Side-chain replacements in a nanobody modelled against a Bragavirus protein

The target was the superinfection exclusion protein of Bragavirus, possibly a single domain of it.

Target sequence: MIKVKILCDGRFTSLEGIQFPIEVYATPDCDNSACINVAQSQFIKLKGFDKSASTDSYYFTPREFSVIEE

Starting nanobody, numbered sequentially along the chain: QVKLQQSGGGLVQPGGSLRLSCAASESLSSFVVMGWYRQAPGNQRELVATIYHGGGIDYADSVKGRFTISRDNAKNTVYLQMNNLEPGDTAVYYCNLKKRSDPVGILSYWGQGTQVTVSS

Predicted starting complex, target first:
């Protein structure tokens, strides 16, 4: 996993109300490694997220995040 | 369900040109990422070219300057113009279009594949 700064909600309705930017850990997408997947669990603490939500991840394109080098 | 219909491809001499087409059954504005991939026998599938909804474009180093990805929103079609073809470009080419699902997730759609053969 890589550390990234998410810059916007990606137009996902479930991320409305979250204040960006936010630092999370992401996995490069297997088809296009310039894109990333972020597990829903990384947003649960910040918003009373529906605990019945699937194991799906949020998908972000290169202009929607920046990589944080550690 | 989104359907992708590929066309183009075939046999061409080194130095030749081909244009691949990928027609979607819905508006291209629905997709966040549109790309072309290729796979030669015995190799892993490789990303060749990408166009993002916002207009950003990326190419694999092996095709920069020779290949051009484009789209025609009126025809719901993504193109790959391939110039100065080399034997190493021989592969099955696939289009891939992705759209975000609501409230979370990504849906991925693949074309059926088109053979490109560059004769030695």
């Amino acid at each position: 996993m890589i550390k990234v700064k998410i810059l916007c909600d990606g137009r996902f309705t479930s991320l409305e109300g979250i204040q960006f930017p936010i630092e999370v850990y992401a996995t490069p997408d297997c088809d296009n490694s310039a894109c990333i997947n972020v597990a829903q669990s990384q947003f649960i603490k910040l918003k009373g997220f529906d605990k019945s939500a699937s194991t799906d991840s949020y998908y972000f394109t290169p202009r929607e995040f920046s990589v944080i080098e550690e | 369900q989104v359907k992708l219909q590929q066309s183009g491809g075939g046999l061409v001499q080194p130095g030749g040109s081909l244009r691949l087409s990928c027609a979607a059954s819905e508006s291209l504005s629905s997709f966040v990422v549109m790309g072309w991939y290729r796979q030669a026998p015995g190799n892993q599938r490789e990303l060749v070219a990408t166009i993002y909804h916002g207009g950003g474009i990326d190419y694999a180093d092996s095709v920069k300057g020779r290949f051009t990805i484009s789209r025609d929103n009126a025809k719901n079609t993504v193109y790959l113009q391939m110039n100065n073809l080399e034997p190493g470009d021989t592969a099955v080419y696939y289009c891939n279009l992705k759209k975000r699902s609501d409230p979370v997730g990504i849906l991925s759609y693949w074309g059926q594949g088109t053979q490109v053969t560059v004769s030695s």

All structures and binding outcomes were computed predictions, not measurements.

Design 1. The starting nanobody, the first parent, received two replacements: threonine 50 to isoleucine (CDR2) and valine 104 to proline (CDR3). Thr50 had grazed target Asn32, and Val104 had rested against target Gln40, Asp56, Ser57 and Tyr58. The pair was predicted to compromise affinity and was dropped. Ile50 still grazed Asn32, while Pro104 traded Asp56 and Ser57 for target Phe12, perhaps because its rigid ring shifted the loop.

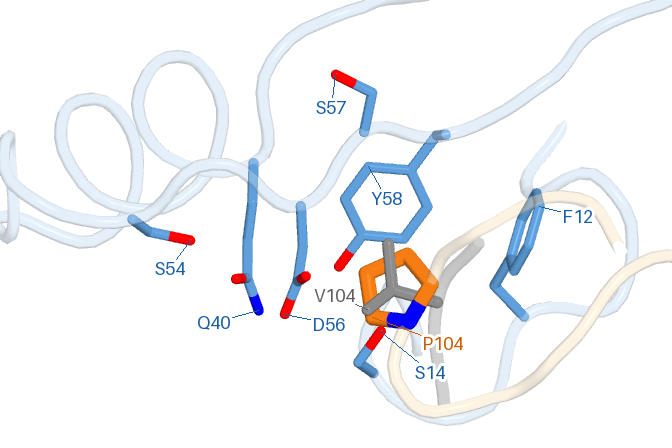
Valine 104 to proline near target Phe12, Gln40 and Tyr58, with the old side chain gray, the new one orange and target residues blue. In every panel, a dashed line is a polar contact in that particular model; a bond that most other predictions lack is treated as absent in the text.

Design 2. In CDR3, aspartate 102 to glutamate was combined with valine 104 to arginine. Asp102 had hydrogen-bonded to target Thr13, and Val104 had lain against target Gln40 and residues 56–58. Relative to the parent, this raised predicted affinity, and the design became the new parent. The longer Glu102 bonded to the Thr13 backbone, whereas Arg104 only brushed target Thr55 and Ser57. Glutamate's reach may have helped, although neither replacement was tried alone.

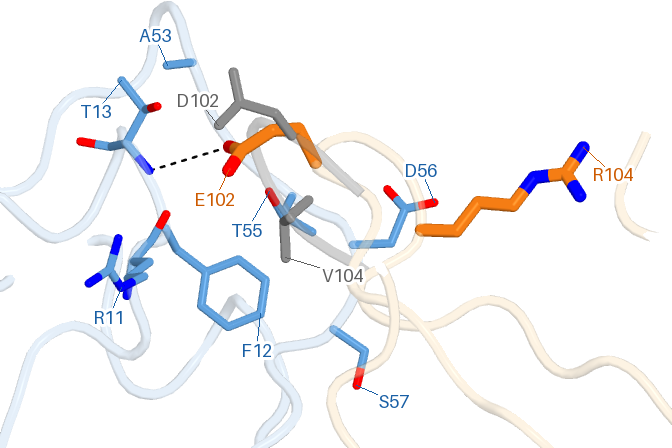
Aspartate 102 to glutamate and valine 104 to arginine, near target Thr13, Thr55 and Ser57.

Design 3. The replacements were threonine 50 to tyrosine, tyrosine 52 to arginine, arginine 100 to tyrosine and glutamate 102 to glycine. Thr50 had grazed target Asn32 and Glu102 had bonded to target Thr13. Tyr52, in CDR2, had hydrogen-bonded to Asn32 and covered target Cys35, Thr61 and Pro62. Arg100, in CDR3, had bonded to the backbone of target Gly10 and Tyr59 and paired with target Glu64. Predicted binding seemed far weaker than for the parent, which was retained. The nanobody docked differently, with Arg52 taking over Arg100's site, close to the like charge of target Arg11. Tyr50 met Tyr59 and Thr61, Tyr100 lay near target Ser57, and Gly102 made no lasting contact.

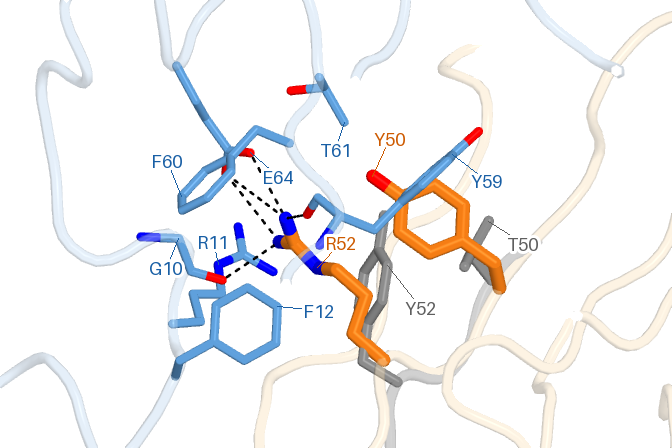
Tyrosine 52 to arginine and threonine 50 to tyrosine near target Arg11, Tyr59 and Glu64, with the parent laid onto the new pose.

Design 4. Tyrosine 52 to serine accompanied arginine 104 to histidine. Tyr52 had bridged target Asn32 and Pro62, while Arg104 had skimmed target Thr55 and Ser57. Predicted binding went down sharply, and both were discarded. His104 remained peripheral, but Ser52 made no stable contact and framework Leu47 lost its hold on Asn32. Serine was probably too short to replace the ring.

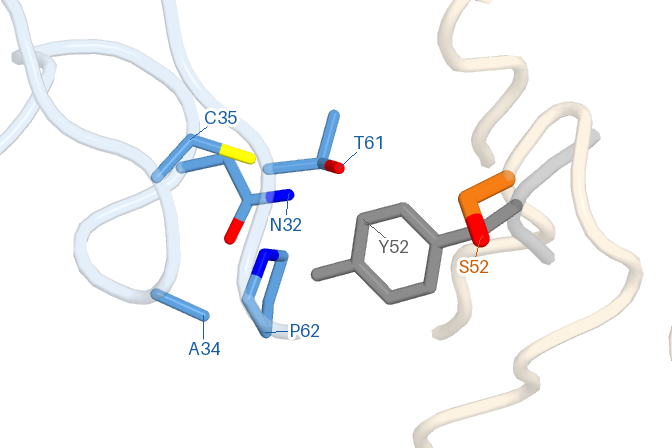
Tyrosine 52 to serine near target Asn32, Cys35 and Pro62.

Design 5. Glutamate 102 to leucine was paired with isoleucine 106 to phenylalanine in CDR3. Glu102 had bonded to the target Thr13 backbone, and Ile106 had leaned on target Tyr59. The replacements compromised predicted affinity and were not kept. Phe106 still met Tyr59, but Leu102 only grazed target Ser54 and Thr55. Its side chain cannot hydrogen-bond, a plausible cost.

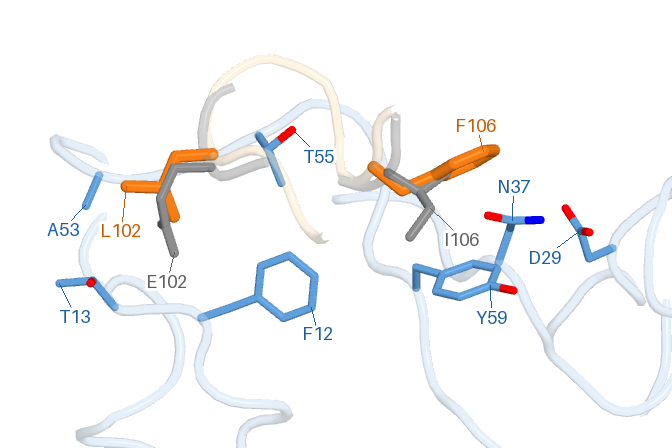
Glutamate 102 to leucine and isoleucine 106 to phenylalanine, near target Thr13, Thr55 and Tyr59.

Design 6. This design combined tyrosine 52 to lysine, arginine 100 to glutamine, glycine 105 to threonine and serine 108 to asparagine. Tyr52 had held target Asn32 and Arg100 target Glu64, while Gly105 and Ser108 had lightly touched target Tyr59 and Asp31, respectively. Predicted affinity was lowered greatly against the parent, which stayed in place. No reliable pose emerged, so new contacts could not be assigned. Losing both the ring and the salt bridge may have removed two anchors at once.

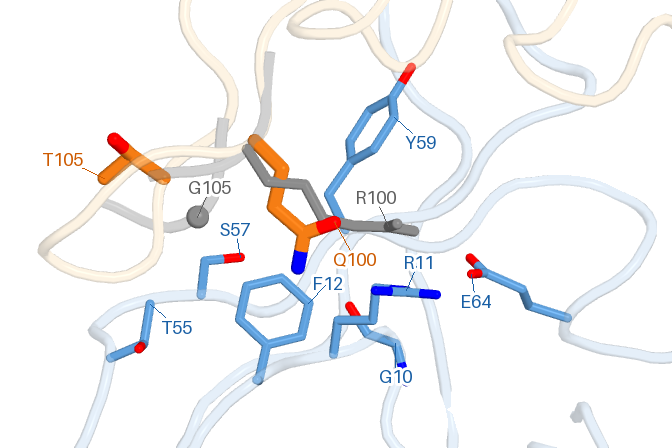
Arginine 100 to glutamine and glycine 105 to threonine, laid onto the parent's pose near target Gly10, Tyr59 and Glu64.

Design 7. The replacements were valine 33 to methionine (CDR1), lysine 98 to histidine (CDR3), arginine 100 to asparagine and glycine 105 to histidine. Val33 and Gly105 had touched target Tyr59, while Lys98 and Arg100 had formed salt bridges with target Asp31 and Glu64, respectively. Modelled binding seemed weaker than for the parent, and the set was rejected. Met33 and His98 lay against Tyr59, Asn100 retained target Gly10 and Phe12, and His105 had no steady partner. Both salt bridges were gone, which likely outweighed new bonds from binder Glu102 to target Ser14.

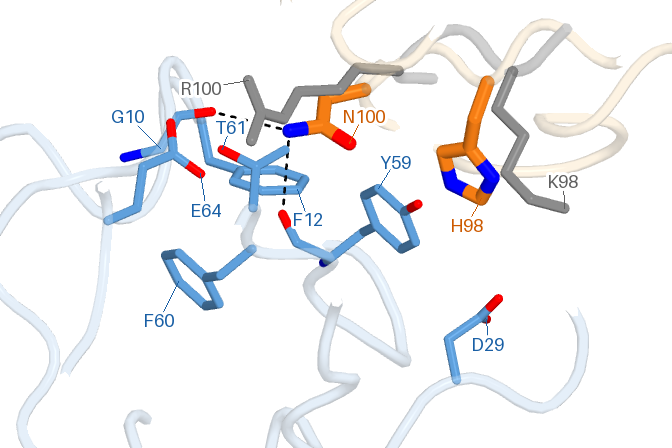
Arginine 100 to asparagine and lysine 98 to histidine, near target Gly10, Tyr59 and Glu64.

Design 8. Tyrosine 52 to asparagine was combined with proline 103 to leucine in CDR3. Tyr52 had covered target Cys35, Thr61 and Pro62, and Pro103 had shared a backbone hydrogen bond with target Asp56. Predicted binding fell steeply, leaving the parent unchanged. The complex could not be modelled with confidence. As with serine, the missing ring at 52 was the likelier cause.

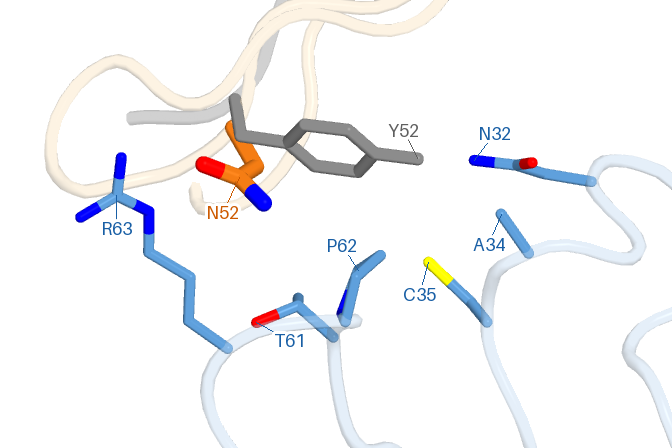
Tyrosine 52 to asparagine near target Asn32, Cys35 and Pro62.

Design 9. Glutamate 102 to leucine was tried with arginine 104 to histidine. Glu102 had bonded to target Thr13, and Arg104 had brushed target Thr55 and Ser57. The pair was predicted to impair affinity and was set aside. His104 gained a backbone bond to Thr55, but Leu102 merely skimmed target residues 53–55. The lost Thr13 bond, shared with design 5, again offered an explanation.

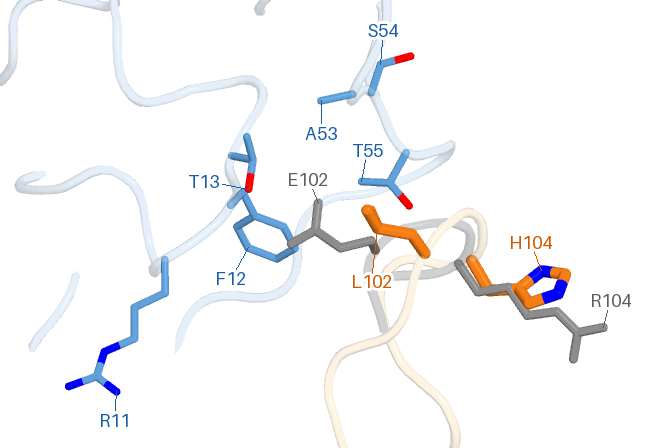
Glutamate 102 to leucine and arginine 104 to histidine, near target Thr13, Ser54 and Thr55.

Design 10. Arginine 100 to lysine accompanied proline 103 to isoleucine. Arg100 had engaged target Gly10, Phe12, Tyr59 and Glu64, and Pro103 the backbone of target Asp56. With the parent as baseline, predicted affinity rose, and both replacements were carried forward. Lys100, also long and positive, preserved arginine's contacts, and Ile103 kept the backbone bond. Some packing elsewhere was lost, so the contacts did not explain the gain.

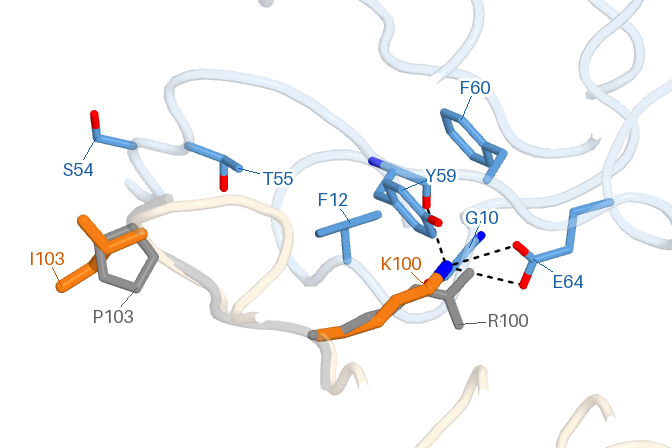
Arginine 100 to lysine and proline 103 to isoleucine, near target Gly10, Phe12, Thr55 and Glu64.

Design 11. The replacements were glycine 56 to aspartate (CDR2), lysine 99 to arginine (CDR3), arginine 104 to valine and isoleucine 106 to valine. Gly56 and Lys99 had lacked steady contacts, Arg104 had grazed target Ser57, and Ile106 had rested on target Tyr59. Predicted binding seemed stronger than for the parent, which this design succeeded. Binder Asp56 formed a salt bridge with target Arg63, while Arg99 stayed unengaged and Val104 peripheral. Val106 kept Tyr59, now joined by binder Val32 and Val33. The new charge pair and closer packing could both have contributed.

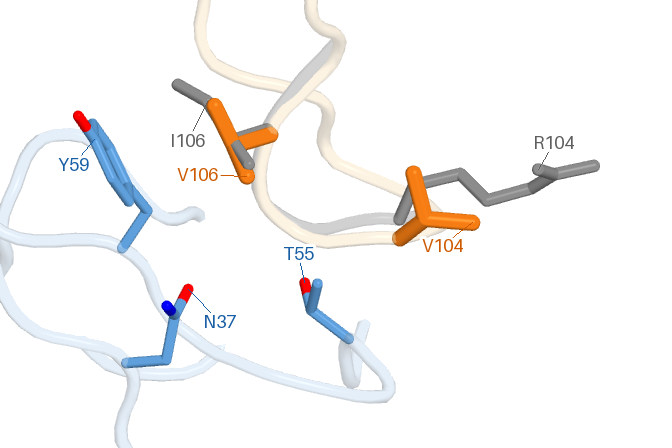
Isoleucine 106 to valine and arginine 104 to valine, near target Asn37, Thr55 and Tyr59.

Design 12. This design combined tyrosine 52 to histidine, aspartate 56 to asparagine, isoleucine 103 to valine and glycine 105 to serine. Tyr52 had contacted target Asn32 and Pro62, binder Asp56 target Arg63, Ile103 the target Asp56 backbone, and Gly105, faintly, target Ser57 and Tyr59. Predicted binding dropped markedly, and none was kept. His52 retained tyrosine's partners, Val103 bonded to target Thr55, and Ser105 to the Ser57 and Tyr59 backbone. Neutral Asn56 reduced the salt bridge to a hydrogen bond, which probably explained only part of so large a loss.

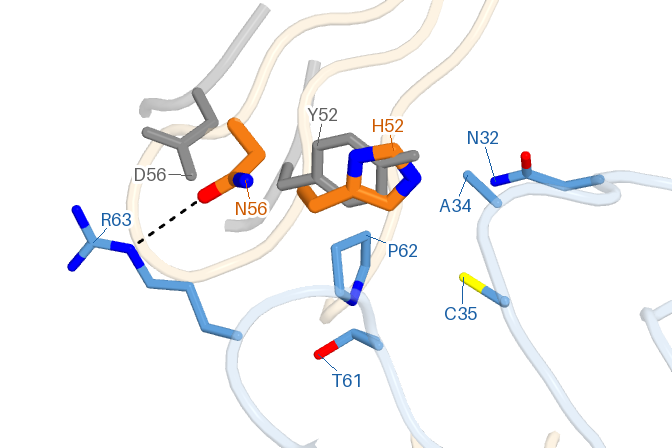
Tyrosine 52 to histidine and aspartate 56 to asparagine, near target Asn32, Pro62 and Arg63.

Design 13. Valine 32 to glutamate (CDR1) was paired with glutamate 102 to lysine. Val32 had lain against target Tyr59 and Thr61, and Glu102 had bonded to target Thr13 and Thr55. The replacements compromised computed affinity and were abandoned. Glu32 paired with target Arg11 but left Tyr59 and approached the like charge of target Glu64. Lys102 kept only its backbone bond to Thr55. Either change could have been costly.

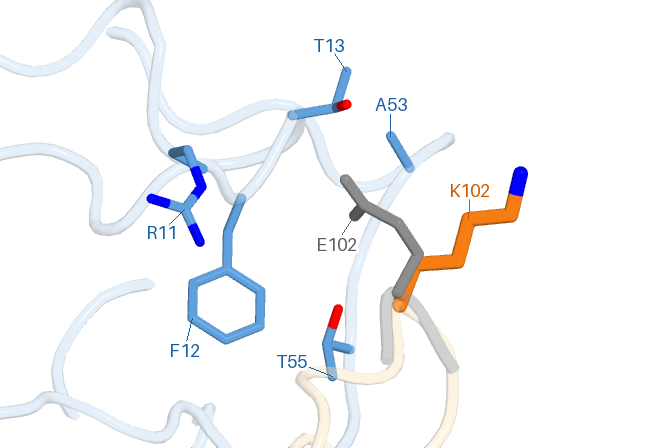
Glutamate 102 to lysine near target Arg11, Thr13 and Thr55.

Design 14. Glutamate 102 to isoleucine accompanied valine 106 to tyrosine. Glu102 had held target Thr13, and Val106 had touched target Tyr59. Against the parent, predicted affinity was lowered substantially, and the pair was dropped. Tyr106 added a hydrogen bond to target Asp29, but Ile102 released Thr13 and binder Lys100 no longer packed against Tyr59. The larger ring may have disturbed that packing, compounding the loss at 102.

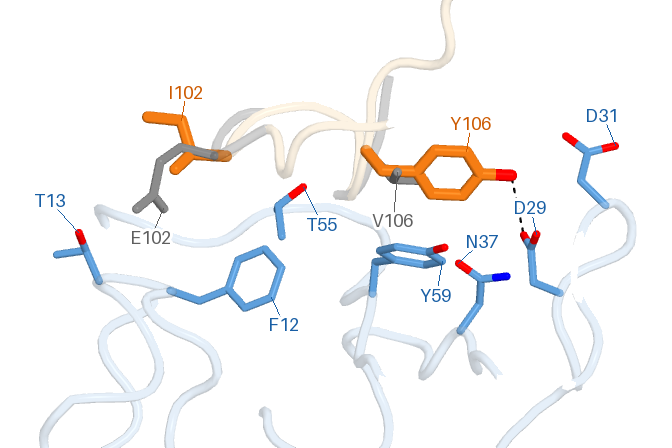
Glutamate 102 to isoleucine and valine 106 to tyrosine, near target Thr13, Asp29 and Tyr59.

Design 15. Valine 32 to serine was combined with aspartate 56 to serine. Val32 had covered target Tyr59 and Thr61, and binder Asp56 had paired with target Arg63. Modelled binding seemed weaker than for the parent, which was retained. Ser32 hydrogen-bonded to target Arg11, while Ser56 scarcely reached Arg63. That bond apparently could not replace nonpolar packing and a salt bridge.

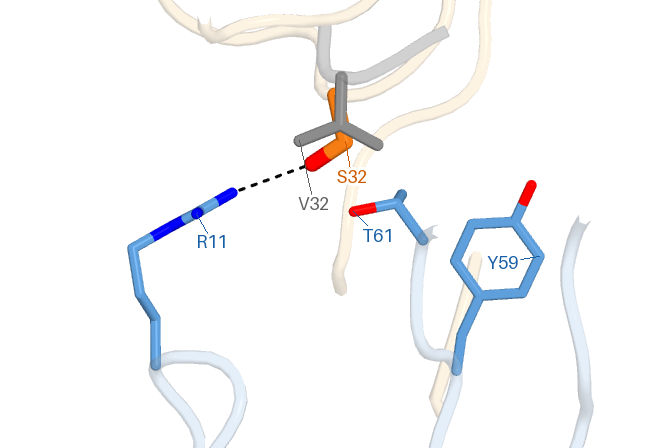
Valine 32 to serine near target Arg11, Tyr59 and Thr61.

Design 16. Tyrosine 52 to phenylalanine accompanied glycine 105 to serine. Tyr52 had bonded to target Asn32 and rested on target Pro62, and Gly105 had skimmed target Ser57 and Tyr59. Predicted binding went down, and the parent stood. Phe52 lay against target Cys35 and Pro62 but lacked the hydroxyl for Asn32, which bonded to binder Thr50 instead. Ser105 again bonded to the target backbone. The loss was milder than in other designs altering Tyr52, suggesting that the large ring mattered, although serine's share was not separated.

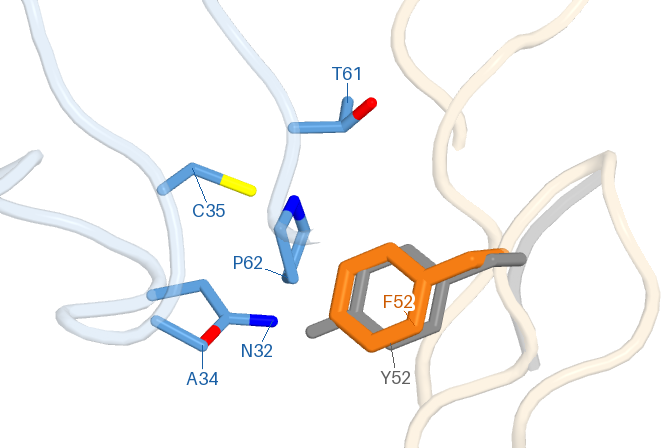
Tyrosine 52 to phenylalanine near target Asn32, Cys35 and Pro62.

The best overall was design 11, which incorporated designs 2 and 10, with position 104 restored to valine. Its interface was modelled with confidence, and it was predicted to bind far better than the starting nanobody.

Final sequence: QVKLQQSGGGLVQPGGSLRLSCAASESLSSFVVMGWYRQAPGNQRELVATIYHGGDIDYADSVKGRFTISRDNAKNTVYLQMNNLEPGDTAVYYCNLKRKSEIVGVLSYWGQGTQVTVSS

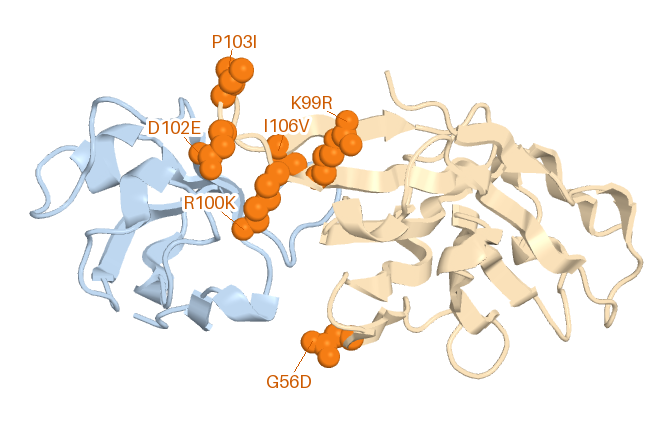
The final complex, with the target pale blue, the binder pale orange and side chains differing from the start as orange spheres.

The predictions favored tyrosine at binder position 52, with its ring on target Pro62 and a hydrogen bond to Asn32. They favored complementary charges: Lys98 facing target Asp29 and Asp31, lysine or arginine at 100 facing target Glu64, and aspartate at 56 facing target Arg63. Glutamate at 102 suited target Thr13, and compact nonpolar side chains at 32, 33 and 106 suited target Tyr59. Binder Ile103 supplied a backbone bond to target Asp56, and framework Tyr37 and Leu47 held target Asp31 and Asn32.

Because replacements always came in combination, individual preferences remained inferences. The predictions argued against replacing Tyr52 or Glu102, neutralizing the salt bridges, or placing polar residues at 32 or aromatic rings at 106, even where new hydrogen bonds formed.